Designing a minibinder for a DUF1643 domain-containing protein from Rossellomorea marisflavi

Target sequence: MIAMQWNPDEHVRTQLNHDHSERYLLSCRWDEEKSGITFVFAHPPYGDEHLVGSTLRTCVDWAKEWGYGMMEAVSLIPELMVEPFYIVEPLEEQMETNDAHIIRSVQGAQRVVFAWGEKGSYLPKRVDKVKALVPEEKVFCLPGIGDVL

Starting binder: MKERFSKILAKIKAVARKNSGNSLKLAQAYDIYDEHFDFAMEYIKTGGKIALARIDAVFARYLARIKALE

All structures and outcomes here are computed predictions, and none has been tested experimentally.

1. What does K2→R do in the binder's first helix? Predicted binding is essentially unchanged. Lysine rests against target F85 and Y86, while arginine keeps the positive charge but meets only F85. Elsewhere, binder M41 gains contact with target Y122, and binder S23 loses its hydrogen bond to target D48. The starting binder remains the template, the best design so far, on which each candidate is built and against which it is judged.

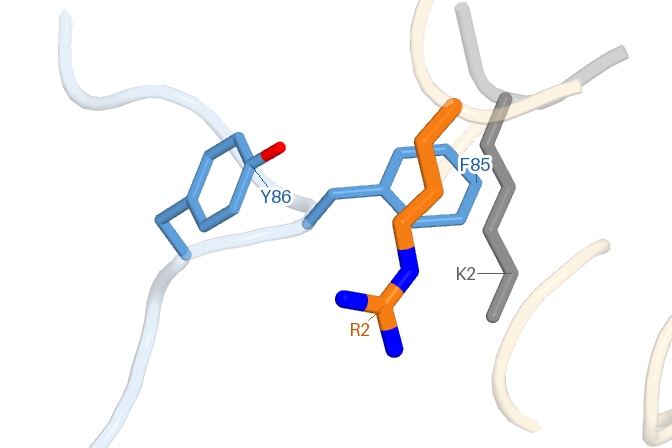
K2→R beside target F85 and Y86, with the old side chain gray, the new one orange and target residues blue. These views use one predicted model apiece and draw its polar contacts as dashes; the text goes by what most predictions agree on, which may be fewer bonds.

2. How does F5→K + L9→Y, also in helix 1, fare? It reduces predicted binding and is dropped. The lysine still meets target F85, and the tyrosine spans target E83 and P84, but binder Y43 loses contact with F85. Weaker aromatic packing there may be responsible, though neither replacement is tested alone.

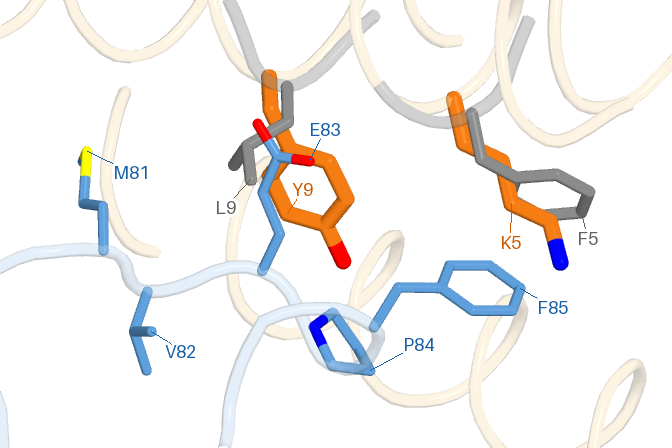
F5→K + L9→Y along target residues M81 to F85.

3. What follows from S20→I, in the loop after helix 1? Predicted binding is improved, and this candidate becomes the template. Serine only grazes target H20, whereas isoleucine settles against it. The larger, nonpolar side chain probably covers the histidine ring better.

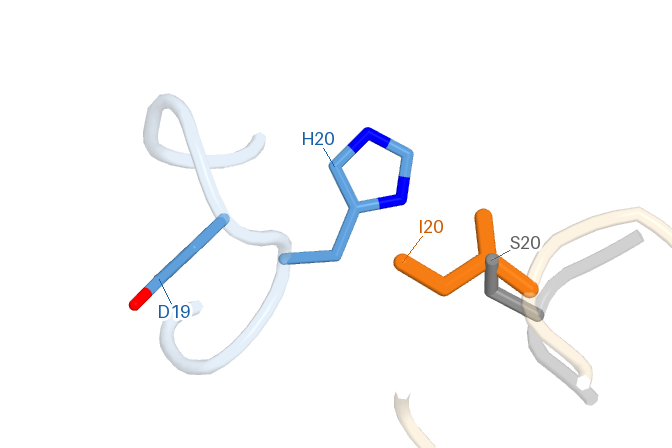
S20→I beside target D19 and H20.

4. What about I20→S + A68→K? Predicted binding is reduced, so the template keeps I20. Serine gives up the close fit against target H20, while binder position 68, in helix 3, has no lasting target contact either way. Candidate 3 suggests that the return to serine is enough to explain the loss.

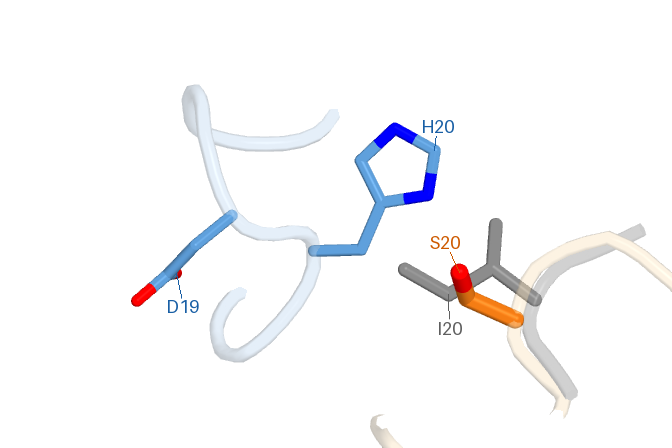
I20→S beside target D19 and H20.

5. How does helix 2 respond to S23→Y + H36→Y? The pair improves predicted binding, and both are carried forward. Binder Y23 trades serine's hydrogen bond to target D48 for contact with target H50, while still meeting L51. Binder Y36 hydrogen-bonds to target E83 and lies against P84, where histidine has no stable partner. Both rings plausibly add useful surface, but their contributions cannot be separated.

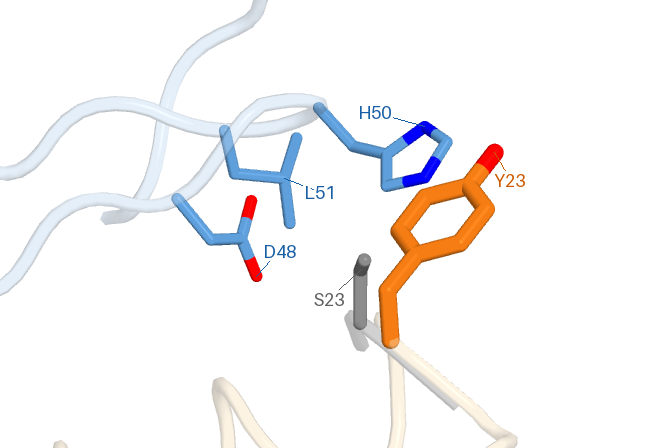
S23→Y among target D48, H50 and L51.

6. What happens with A27→E + A29→L in the same helix? Predicted binding is greatly reduced, and the pair is discarded. In the template, binder A27 sits against target Y46, and binder A29 just brushes target M81. The candidate cannot be placed reliably, so its contacts are unknown. Crowding by either larger side chain, or burial of the new charge, is a possible cause.

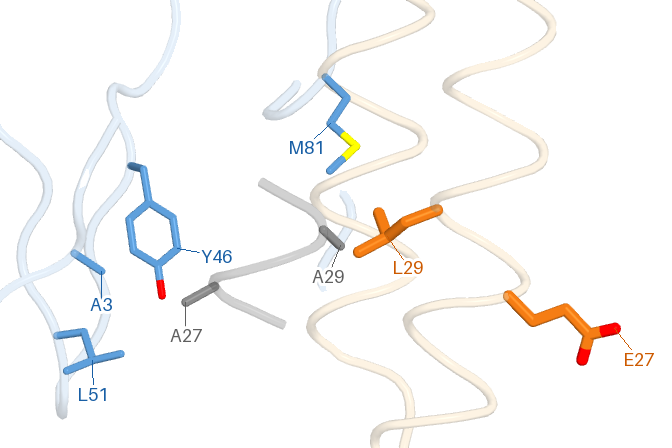
A27→E + A29→L laid onto the template's pose, near target Y46 and M81.

7. Does L9→N + K13→Y in helix 1 alter the outcome? Yes, predicted binding is reduced, and the template stands. Asparagine adds a hydrogen bond to the backbone of target M81, but tyrosine cannot keep lysine's salt bridge with target E79. Binder I20 and A27 also lose their packing on the target. The missing charge is a reasonable suspect, although this pair does not isolate it.

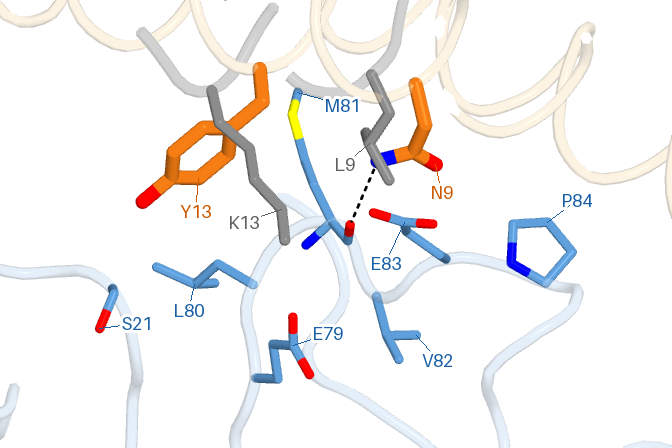
L9→N + K13→Y beside target E79, M81 and E83.

8. What is the effect of R17→M, further along helix 1? Predicted binding is reduced, so arginine stays. Methionine still reaches target D19, but plain contact takes the place of a salt bridge. This acidic residue appears to prefer a positively charged partner.

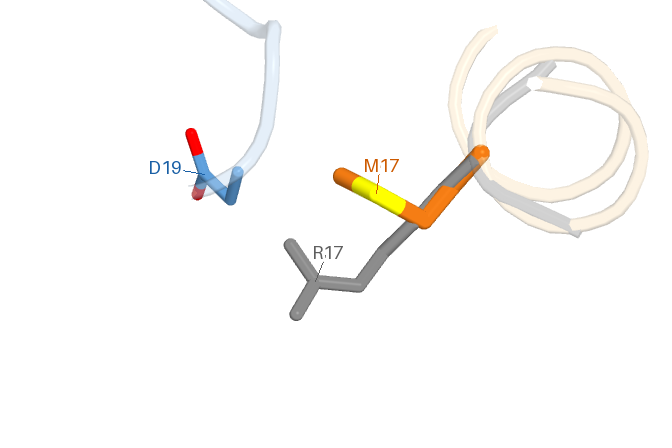
R17→M next to target D19.

9. How does I12→L in helix 1 compare? It leaves predicted binding about the same and is not adopted. Isoleucine fits against target M81, which the differently branched leucine only skims. That contact seems able to loosen at little cost, perhaps because other binder residues also surround the methionine.

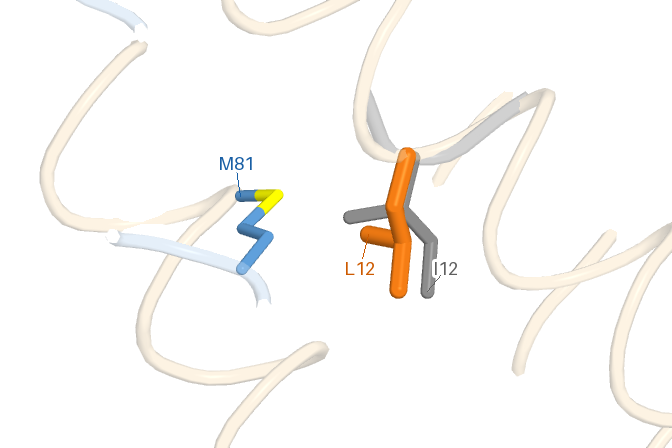
I12→L next to target M81.

10. What does L24→Y do in helix 2? Predicted binding is effectively unchanged, and leucine is retained. Tyrosine leans on target L51, which leucine scarcely reaches, yet the added contact brings no evident benefit.

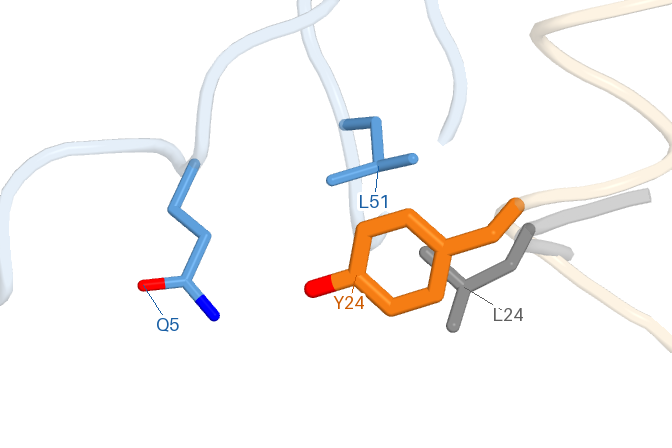
L24→Y near target Q5 and L51.

11. And K45→S, toward the end of helix 2? There is no appreciable change in predicted binding, so the template stays. Neither lysine nor serine holds a consistent contact with the target, which fits the result.

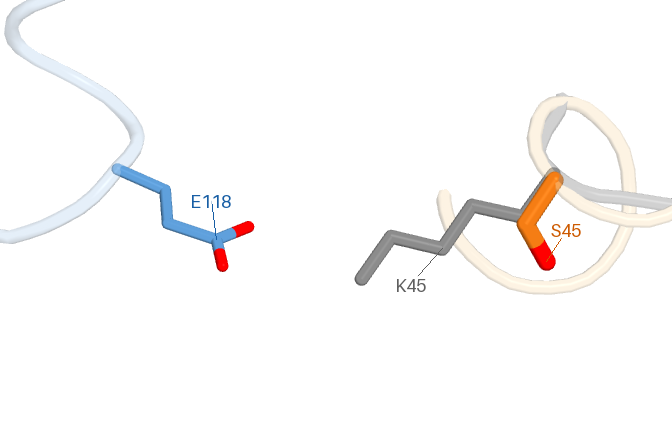
K45→S with target E118.

12. Where does A27→L + Y36→A, both in helix 2, lead? Predicted binding is sharply reduced, and neither replacement is kept. No dependable bound arrangement emerges. Leucine may be too bulky where binder A27 meets target Y46, and alanine lacks the ring and hydroxyl with which binder Y36 engages target P84 and E83. Either or both could be responsible.

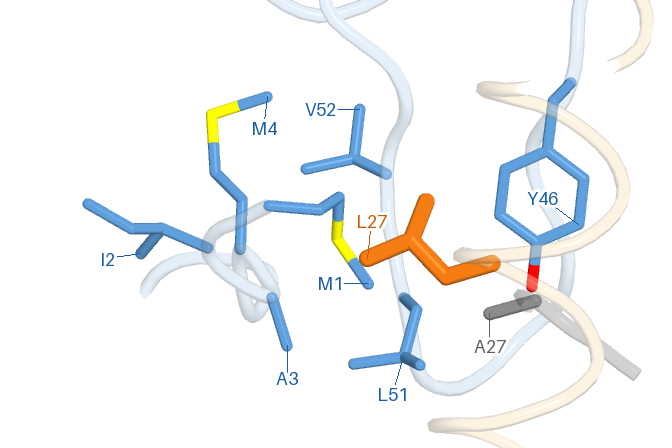
A27→L among target M1, A3, Y46 and L51.

13. What comes of A40→I in helix 2? The reduction in predicted binding is large, so alanine stays. Isoleucine keeps contact with target P84 and adds F85, while binder I44 loses its contact with P84. The branched side chain may disturb a close fit, but the contacts alone do not explain so large a loss.

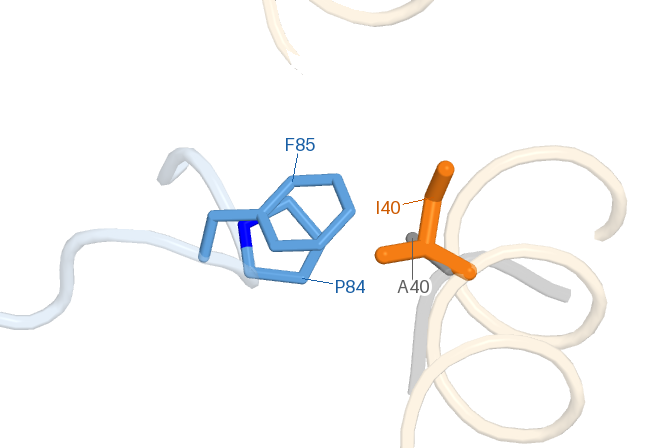
A40→I beside target P84 and F85.

14. How does Y36→E fare? It greatly reduces predicted binding and is set aside. The candidate has no trustworthy placement on the target. Glutamate removes the ring that covers target P84 and would put a negative charge near target E83, so lost packing and repulsion are both plausible.

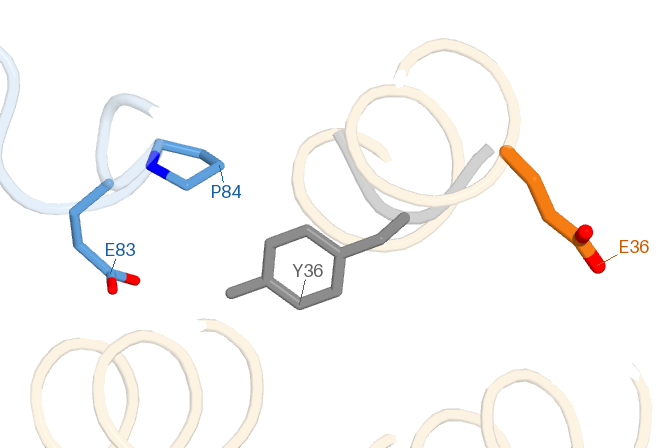
Y36→E laid onto the template's pose, beside target E83 and P84.

15. What about L26→K, early in helix 2? Predicted binding is improved, and lysine joins the template. Leucine makes only glancing contact with target D48, whereas lysine hydrogen-bonds to target H20. Binder K13 also gains a hydrogen bond to the backbone of target M81. A long side chain with a polar tip seems better suited to this polar patch.

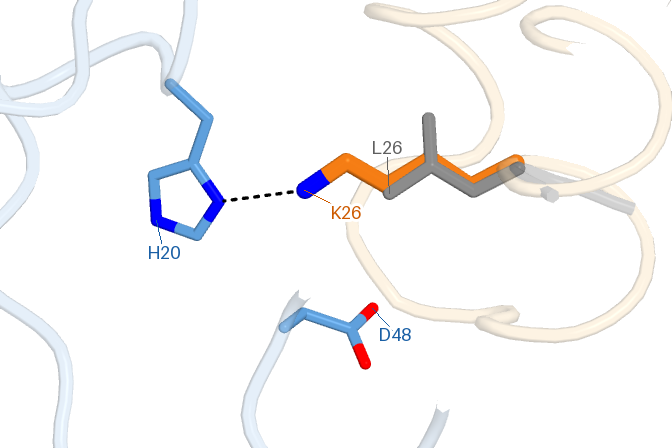
L26→K with target H20 and D48.

16. What does K13→D do in helix 1? Predicted binding is reduced, and lysine is kept. Aspartate still touches target M81 but loses both the hydrogen bond to its backbone and the salt bridge with target E79. Together with candidate 7, this suggests that lysine's charge and reach matter here.

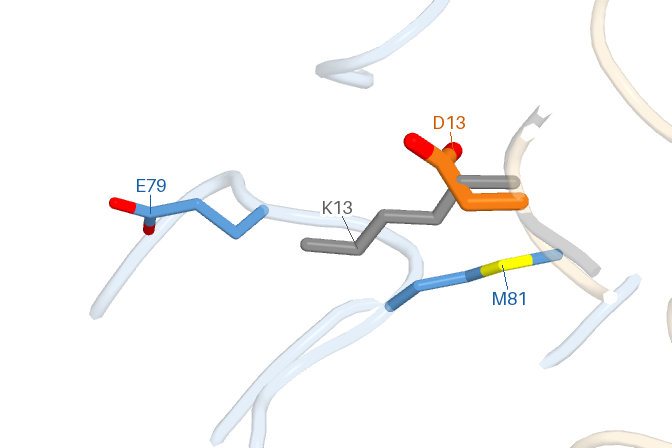
K13→D beside target E79 and M81.

17. What is the effect of Y33→F in helix 2? Predicted binding is greatly reduced, so tyrosine remains. Binder Y33 lies against target M81 and hydrogen-bonds to the backbone of target V82. Phenylalanine keeps the ring but lacks the hydroxyl, and the candidate cannot be positioned with confidence. The hydrogen bond is therefore probably an important anchor.

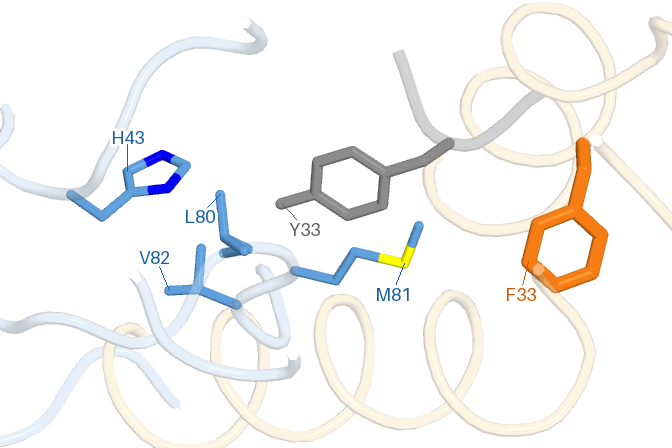
Y33→F laid onto the template's pose, near target H43, L80, M81 and V82.

The best design is candidate 15, carrying S20→I + S23→Y + L26→K + H36→Y. Its predicted binding is greatly improved over the start, and its interface is modelled with confidence.

Final binder: MKERFSKILAKIKAVARKNIGNYLKKAQAYDIYDEYFDFAMEYIKTGGKIALARIDAVFARYLARIKALE

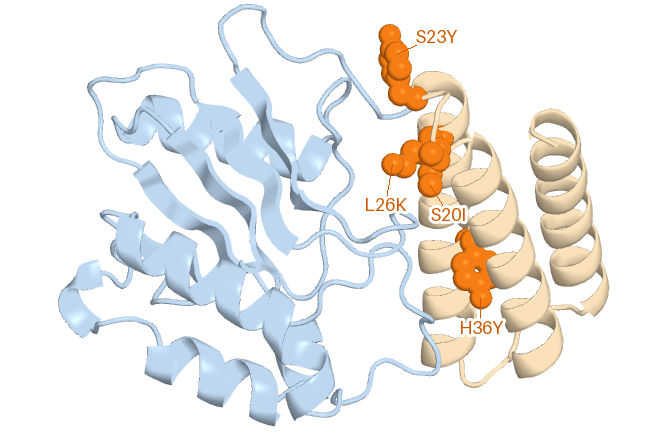
The final complex, with the target pale blue, the binder pale orange and side chains that differ from the start as orange spheres.

The predictions favor a binder that covers the target's E79–F85 loop with nonpolar and aromatic side chains. Binder I12, Y30 and Y33 surround target M81; binder Y36, F37, A40 and I44 meet target P84; and binder F5, Y43 and I44 cover target F85. Single replacements support tyrosine over phenylalanine at binder position 33, tyrosine over glutamate at 36, and a small residue at 40. Alanine is also the safer choice at 27, against target Y46, though that evidence comes only from paired replacements.

Around this core, predicted binding benefits from positive charges at binder positions 13 and 17, facing target E79 and D19, and from a nonpolar residue at 20 and a lysine at 26, both meeting target H20. Tyrosine at binder position 23, against target H50 and L51, is favored in combination with binder Y36. The predictions argue against removing the hydroxyl at 33, adding bulk at 40, placing acids at 13 or 36, and giving up the salt bridges for packing alone.